# A nanobody against a plasmid stabilization protein from Bacteroidota

The surface covered by this nanobody consists of a strand near the N-terminus of the target, a plasmid stabilization protein from Bacteroidota, and parts of the helices that follow. It presents backbone hydrogen-bonding groups, aliphatic patches and a scattering of polar and charged side chains.

Target sequence: MGFTVIIKQSAQKQISKLPVAYQNKVKQVILALEKQPRPHGYIKLTGTDNIYRIRVGVYRIVYEIADKHLLIYIFDVEHRKDAYR

Starting nanobody: QVQLQESGGGLVQAGGSLRLSCTASGRTDSLSAMGWFRQAPGKEREFVATVSLILGFTDYADSVKGRFTISRDNAKNTVYLQMNSLKPEDTAVYYCAAARDFTLRPREEFDYWGQGTQVTVSS

Co-folded model of the target and the binder:
């Protein structure tokens, strides 16, 4: 059973600025979310919006899952060290 | 405030090829995706192909995979649909569509739509 994955324009721009190898890795992780929205290694962020993140090397994919509508929103792809600045 | 203009439709014999073009104008900086849908008489509109303008992802309906290719020219705000090995069942009005966000498997309605261009494939 598959989820509909929507990538916000801001996240698309962030992905396009990554080194090409990471762009490909991030694209593959996002594609896999269709079938498994909570893959091994996911982290759920505390809050009311069901926000999650997945590590991809030095980057994180930040996304929301709307289980009742089978939707995933990719909000952000950020450098992990930028999260500690 | 986005306008889409299709071109390239027409009559072609089965086995032939056509190339559709769609040029976006207006507030095109807000667009993330463009694609093609088609509607044959008496049938529901169906998805044909999409491309991410920023990331380059493409997706195709199963019925056109291997025969149709979508491509983009961001400098011209234009996407193309190369249609090869055309069949009578490809006969339809083809609509260009554009969206502010990219959906990996787009079954949802796009934000902007063109007027449509007729493609007729004769046997």
């Amino acid at each position: 059973m598959g989820f509909t994955v929507i990538i916000k324009q801001s996240a698309q721009k962030q992905i396009s600025k990554l080194p090409v190898a990471y762009q490909n890795k991030v694209k593959q992780v996002i594609l896999a979310l269709e079938k498994q929205p909570r893959p091994h290694g996911y982290i759920k962020l505390t809050g009311t919006d069901n926000i999650y993140r997945i590590r991809v090397g030095v980057y994180r994919i930040v996304y929301e899952i709307a289980d009742k509508h089978l939707l995933i929103y990719i909000f952000d792809v950020e450098h992990r060290k930028d999260a500690y600045r | 405030q986005v306008q889409l203009q299709e071109s390239g439709g027409g009559l072609v014999q089965a086995g032939g090829s056509l190339r559709l073009s769609c040029t976006a104008s207006g507030r095109t900086d807000s667009l993330s995706a463009m694609g093609w849908f088609r509607q044959a008489p008496g049938k529901e509109r169906e998805f044909v192909a999409t491309v991410s303008l920023i990331l380059g992802f493409t997706d195709y309906a199963d019925s056109v995979k291997g025969r149709f290719t979508i491509s983009r020219d961001n400098a011209k705000n234009t996407v193309y649909l190369q249609m090869n090995s055309l069949k009578p069942e490809d006969t339809a009005v083809y609509y260009c569509a554009a969206a502010r966000d990219f959906t990996l498997r787009p079954r949802e309605e796009f934000d902007y739509w063109g007027q449509g261009t007729q493609v007729t494939v004769s046997s």

Residues are numbered sequentially along each chain, without an antibody numbering scheme. All structures and effects described here come from computation, and none from experiment.

Initially, CDR1 and CDR2 meet the helical surface around target Gln9 and Gln12, while CDR3 pairs with the strand at target Val5 and Ile7. Each design is compared with the template, the best sequence up to that point.

## R105E

R105E, in CDR3, ranks far worse than the template. Binder Arg105 lies against target Glu34 and forms a salt bridge with it, whereas the glutamate design has no reliably predicted binding mode. Replacing an attractive pair with two like charges is the probable cause.

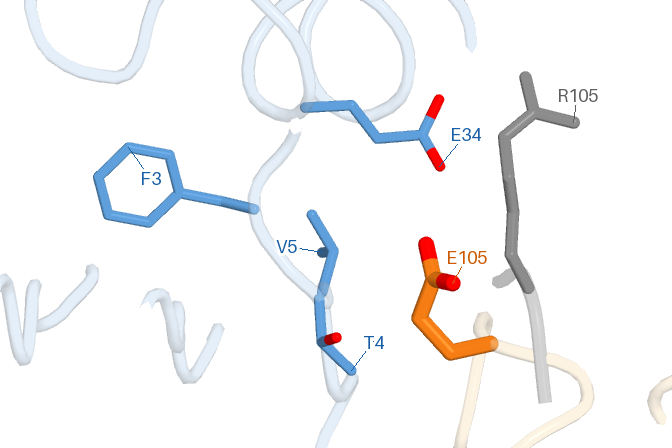
R105E overlaid on the template pose near target Val5 and Glu34, with the old side chain gray, the new one orange and target residues blue. These views use one predicted model apiece and draw its polar contacts as dashes; the text goes by what most predictions agree on, which may be fewer bonds.

## E108I

The modelled interaction gets stronger with E108I, also in CDR3. Binder Glu108 only grazes target Ile6, and isoleucine makes no persistent contact. Elsewhere, binder Ser32 settles against target Gln9, while binder Leu104 loses contact with target Ile30. These shifts offer no clear explanation, and the benefit may be indirect. E108I enters the template.

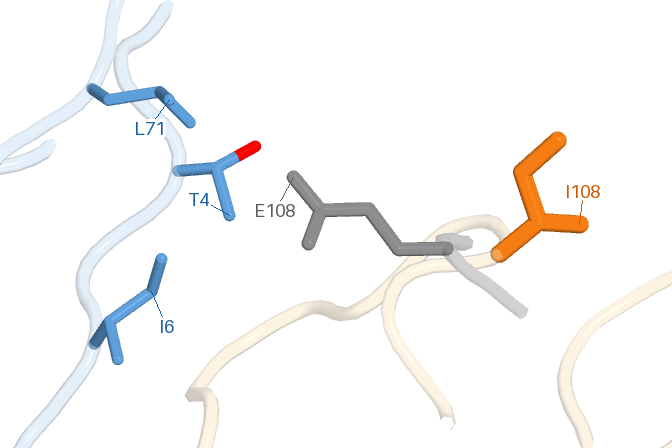
E108I with target Thr4, Ile6 and Leu71.

## L104G

L104G is strongly disfavored by the calculation. Binder Leu104, in CDR3, pairs its backbone with target Val5 and rests its side chain on target Leu31. With glycine, the placement of the nanobody becomes uncertain. Glycine can still make backbone hydrogen bonds, so lost side-chain contact or added loop flexibility is the likelier cause.

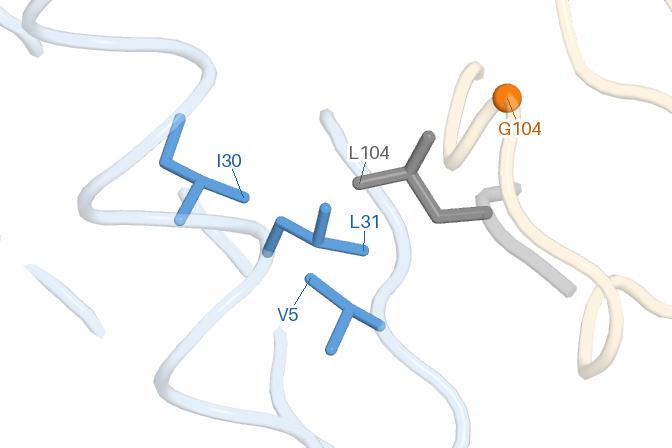
L104G overlaid on the template pose near target Val5, Ile30 and Leu31.

## I54G

In CDR2, I54G is expected to reduce affinity greatly. Binder Ile54 lies across target Gln9, Gln12 and Lys13, and no dependable complex emerges without its side chain. Although polar at their tips, these target residues have hydrocarbon stems that isoleucine can cover and glycine cannot.

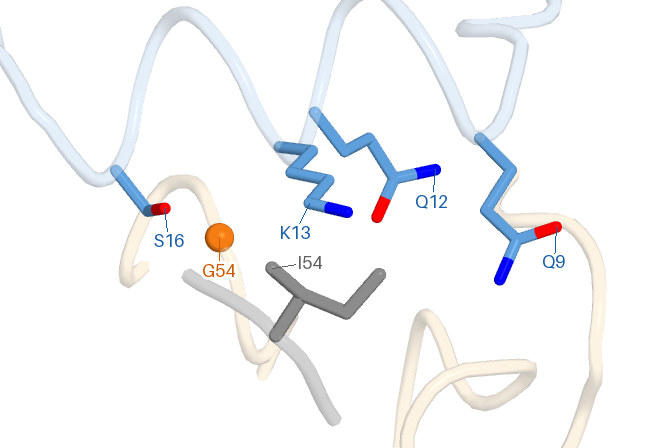
I54G with target Gln9, Gln12, Lys13 and Ser16.

## S32L

The CDR1 substitution S32L ranks far worse. Binder Ser32 touches target Gln9 and hydrogen-bonds to target Gln12, while the leucine design finds no well-defined position. Leucine both removes the hydroxyl and adds bulk, and either could disrupt this polar site.

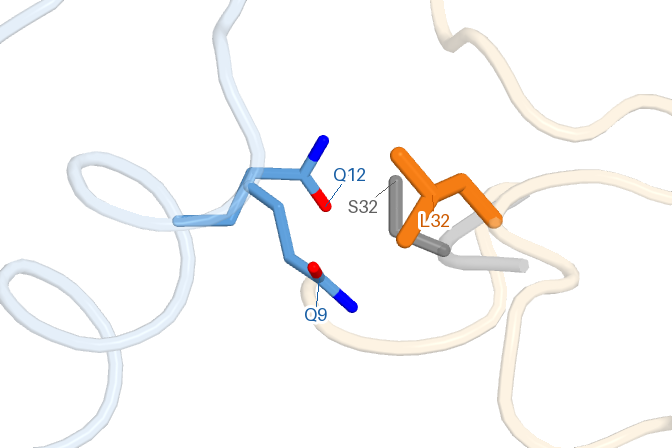
S32L with target Gln9 and Gln12.

## F57Y

F57Y, in CDR2, leaves the modelled interaction essentially unchanged. Either ring lies against target Lys27. Binder Leu104 gains contact with target Lys27 and Ile30, but binder Ser32, Ser52 and Asp101 lose interactions with target Gln9, Gln12 and Lys8, respectively. The hydroxyl appears tolerated without net benefit, and the template keeps phenylalanine.

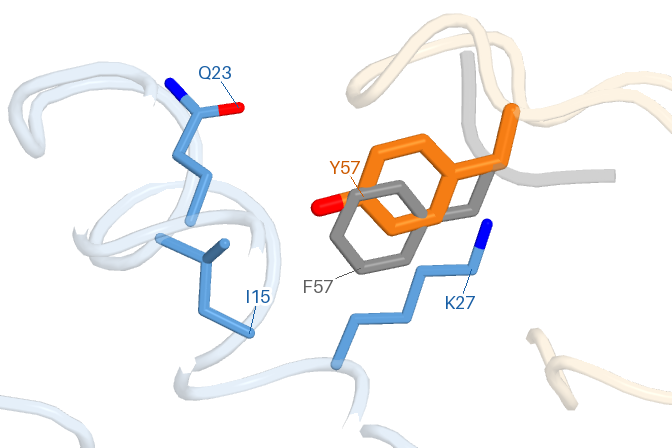
F57Y with target Ile15, Gln23 and Lys27.

## I54N

With I54N, the modelled interaction gets much weaker. The contacts of binder Ile54 with target Gln9, Gln12 and Lys13 give way to an uncertain binding mode. Together with the glycine result, this suggests that the site needs nonpolar bulk, which a short amide cannot supply despite its polar neighbors.

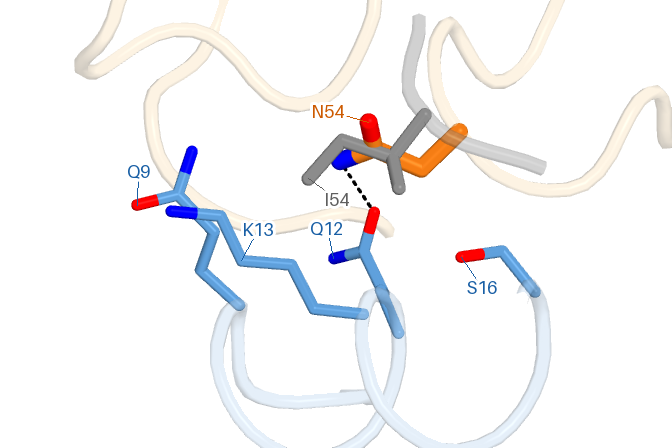
I54N with target Gln9, Gln12, Lys13 and Ser16.

## F102Y

The calculation disfavors F102Y in CDR3. Tyrosine preserves the backbone hydrogen bond to target Ile7 but loses the nonpolar contact that binder Phe102 makes with that residue. Binder Leu104 gains contact with target Ile30, evidently without compensating. The hydroxyl may keep the ring from seating properly.

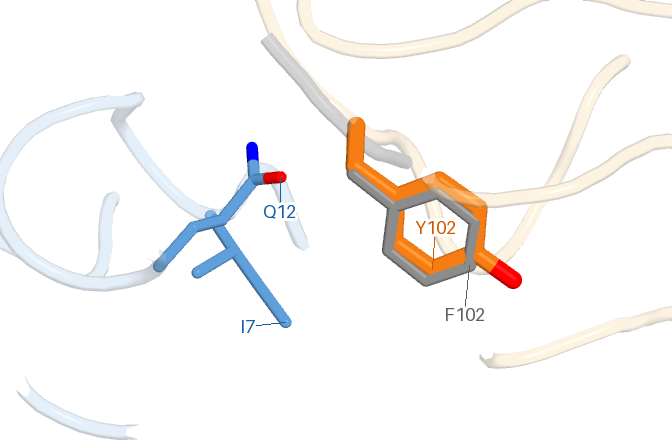
F102Y with target Ile7 and Gln12.

## E109I

E109I, in CDR3, ranks worse. Neither side chain maintains contact with the target, yet binder Ser32 loses contact with target Gln9, and two hydrogen bonds disappear: binder Ser52 to target Gln12, and binder Asp101 to the target Gln9 backbone. Binder Leu104 gains contact with target Lys27 and Ile30. An effect on loop conformation is possible, but similar shifts accompany the neutral F57Y, so the cause remains unclear.

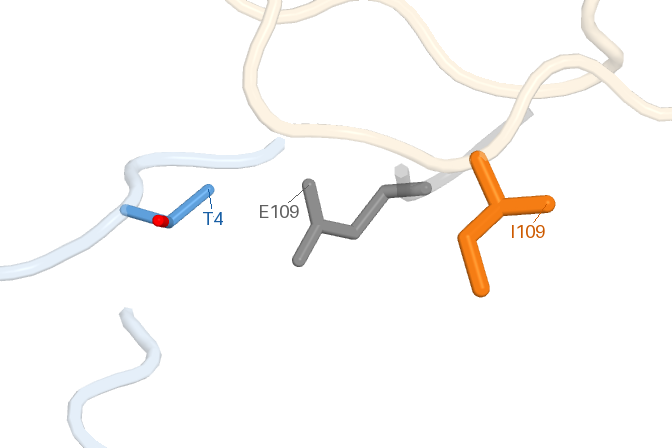
E109I with target Thr4.

## L31R

L31R, in CDR1, is expected to reduce affinity. Binder Leu31 makes only a glancing contact with target Gln9, and arginine does the same. The new charge finds no partner, but the contacts do not account for the decline.

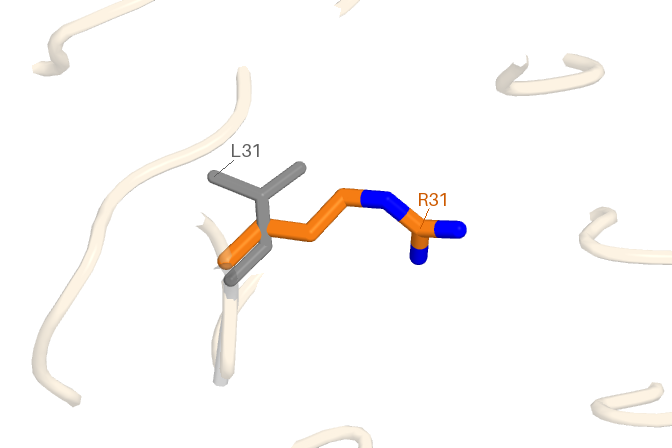
L31R, with no target residue near enough to be drawn.

## L55I

The calculation favors L55I in CDR2. Both isomers contact target Gln12, Ile15 and Ser16, so the gain involves no new partner. Branching closer to the backbone may fit this helical surface better or restrain the loop. The template now carries L55I and E108I.

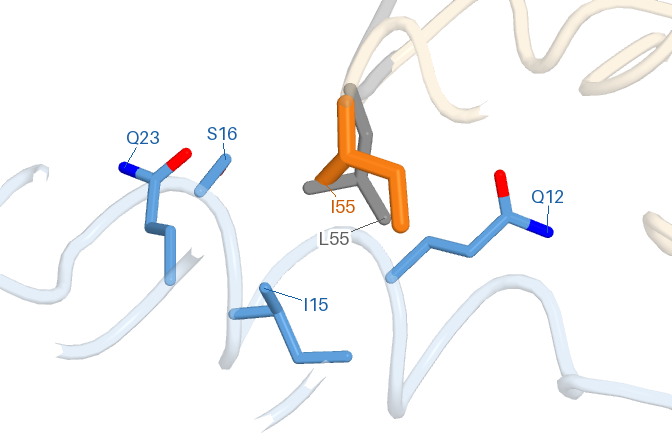
L55I with target Gln12, Ile15, Ser16 and Gln23.

## L104N

L104N ranks about level with the template. Asparagine keeps the backbone pairing with target Val5 and exchanges nonpolar contacts with target Val5 and Leu31 for hydrogen bonds to the target's Val5 backbone and Glu34. The backbones of binder Asp29 and Leu31 also gain hydrogen bonds to target Gln9. Polar bonding seems to offset the lost packing, an option unavailable to glycine. Leucine is retained.

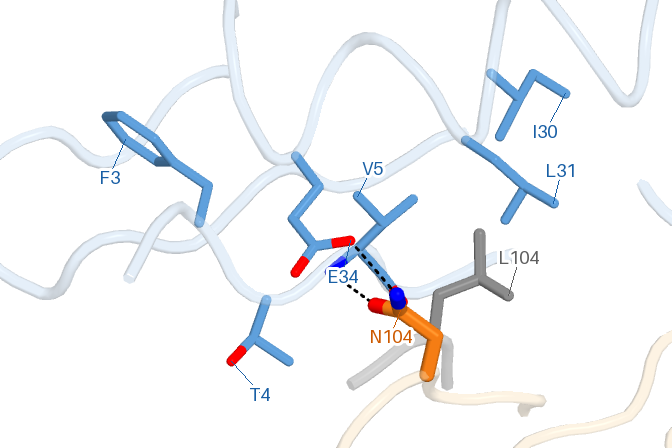
L104N with target Val5, Ile30, Leu31 and Glu34.

## D101G

The modelled interaction gets much weaker with D101G in CDR3. Binder Asp101 contacts target Ile6, forms a salt bridge with target Lys8 and hydrogen-bonds to the target Gln9 backbone. The glycine design cannot be placed reliably, probably because one carboxylate secures both a charge and a backbone group where strand meets helix. Greater flexibility may also contribute.

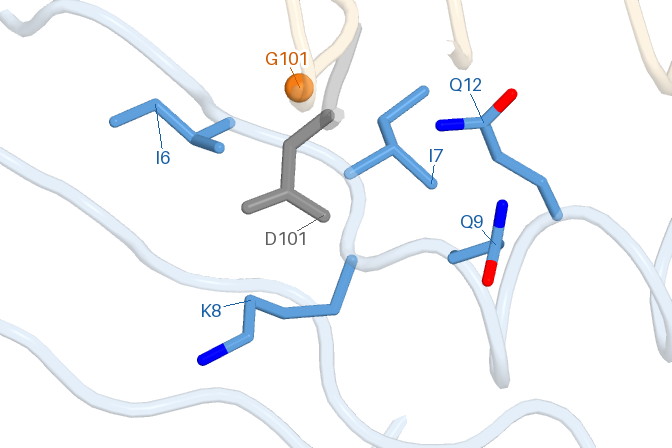
D101G with target Ile6, Lys8 and Gln9.

## L104Y

L104Y is expected to enhance affinity greatly. Tyrosine retains the backbone pairing and the contacts with target Val5 and Leu31, and it also reaches target Ile30. The neighboring binder Arg105 gains a hydrogen bond to the target Gly2 backbone. The larger ring plausibly fills the aliphatic patch between strand and helix more completely. L104Y joins the template.

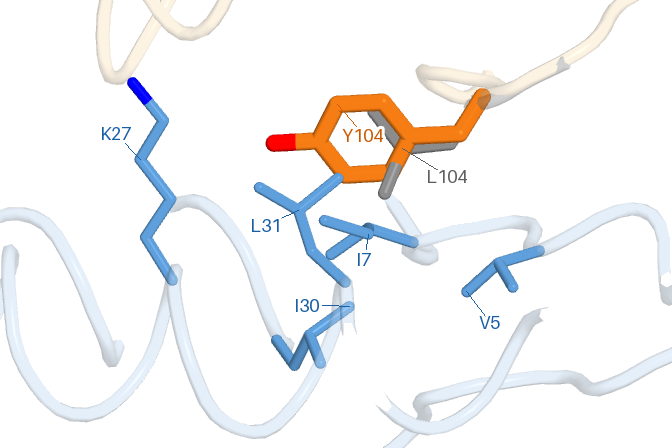
L104Y with target Val5, Ile30 and Leu31.

## T103A

T103A, in CDR3, makes no appreciable difference to the ranking. Alanine touches target Ile6 just as binder Thr103 does, suggesting that the hydroxyl and extra methyl group contribute little. Threonine stays in the template.

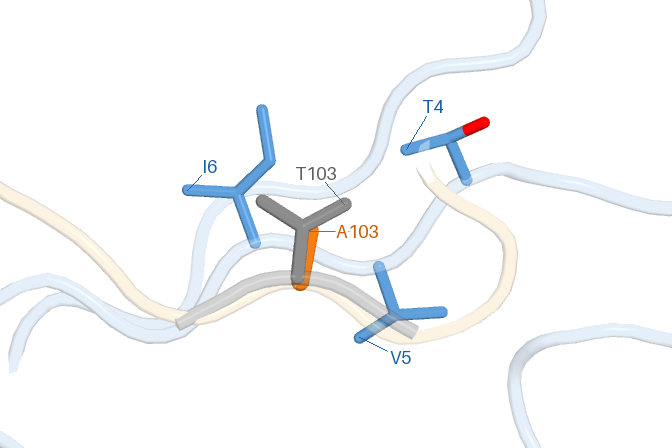
T103A with target Thr4, Val5 and Ile6.

## I55Q

I55Q is strongly disfavored by the calculation. Binder Ile55 covers target Gln12, Ile15 and Ser16, whereas glutamine yields no trustworthy arrangement of the complex. Since leucine and isoleucine both occupy this site, a flexible polar side chain is probably a poor match for the surface around target Ile15.

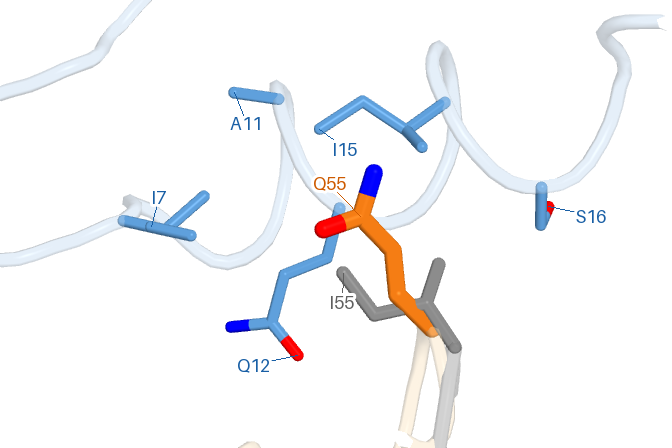
I55Q overlaid on the template pose near target Gln12, Ile15 and Ser16.

## F57Q

F57Q ranks far worse. In this template, binder Phe57 contacts target Ile7 and Lys27, and glutamine leaves the binding mode unresolved. The tolerance for tyrosine suggests that the loss of the broad ring surface matters more than the arrival of a polar group.

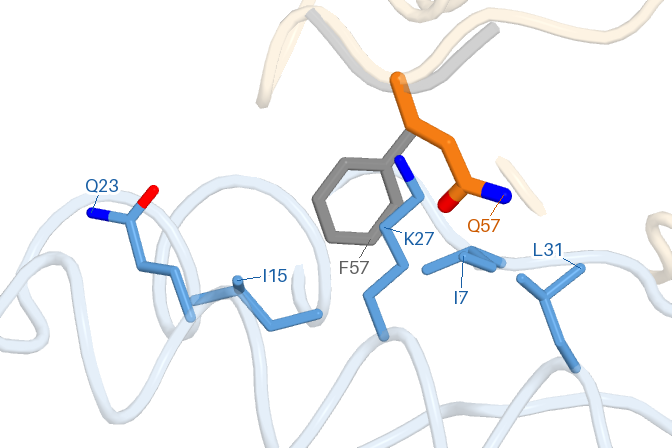
F57Q overlaid on the template pose near target Ile7, Ile15 and Lys27.

## R105M

A large reduction in affinity is expected for R105M. Binder Arg105 forms a salt bridge with target Glu34 and hydrogen-bonds to the target Gly2 backbone, while its own backbone bonds to target Thr4. The methionine design has no dependable binding mode. Methionine is long and uncharged, so avoiding the repulsion of glutamate is apparently insufficient: the site seems to need the charge and hydrogen-bond donors of arginine.

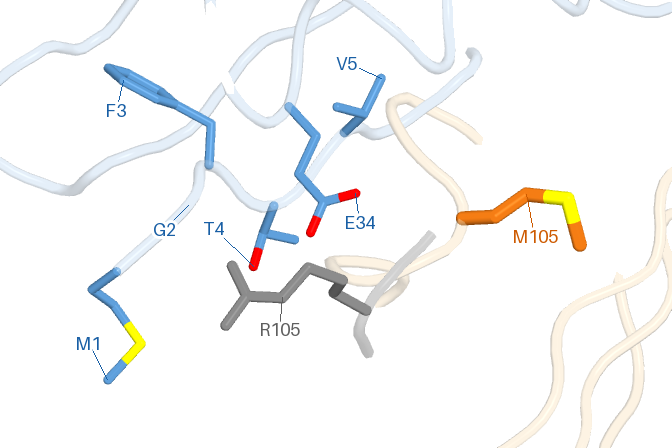
R105M overlaid on the template pose near target Gly2, Thr4 and Glu34.

## The resulting nanobody

The best design combines L55I, L104Y and E108I. It ranks far better than the starting nanobody, and its interface is predicted with confidence.

Final sequence: QVQLQESGGGLVQAGGSLRLSCTASGRTDSLSAMGWFRQAPGKEREFVATVSLIIGFTDYADSVKGRFTISRDNAKNTVYLQMNSLKPEDTAVYYCAAARDFTYRPRIEFDYWGQGTQVTVSS

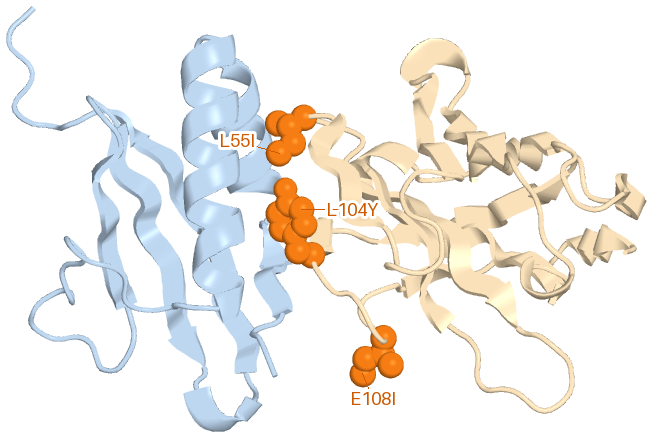
The final complex, with the target pale blue, the binder pale orange and the side chains that differ from the start as orange spheres.

## What the target asks of a binder

Along the target strand, the predictions favor a CDR3 that pairs its backbone with Val5 and Ile7 and is held by a salt bridge at each end: binder Asp101 to target Lys8, and binder Arg105 to target Glu34. Between these anchors, binder position 102 prefers phenylalanine to tyrosine, position 103 accepts threonine or alanine, and position 104 does best with tyrosine against target Val5, Ile30 and Leu31.

On the helical surface, the calculation favors isoleucine at binder positions 54 and 55, an aromatic ring at 57, and a small hydrogen-bonding serine at 32 facing target Gln12.

The substitutions to avoid, on these predictions, are those that remove either charged anchor, put glycine at binder position 54 or 104, introduce amides at 54, 55 or 57, or add nonpolar bulk at 32. Binder residues with little direct contact also matter: isoleucine is favored at 108, while Leu31 and Glu109 rank better than the replacements tried.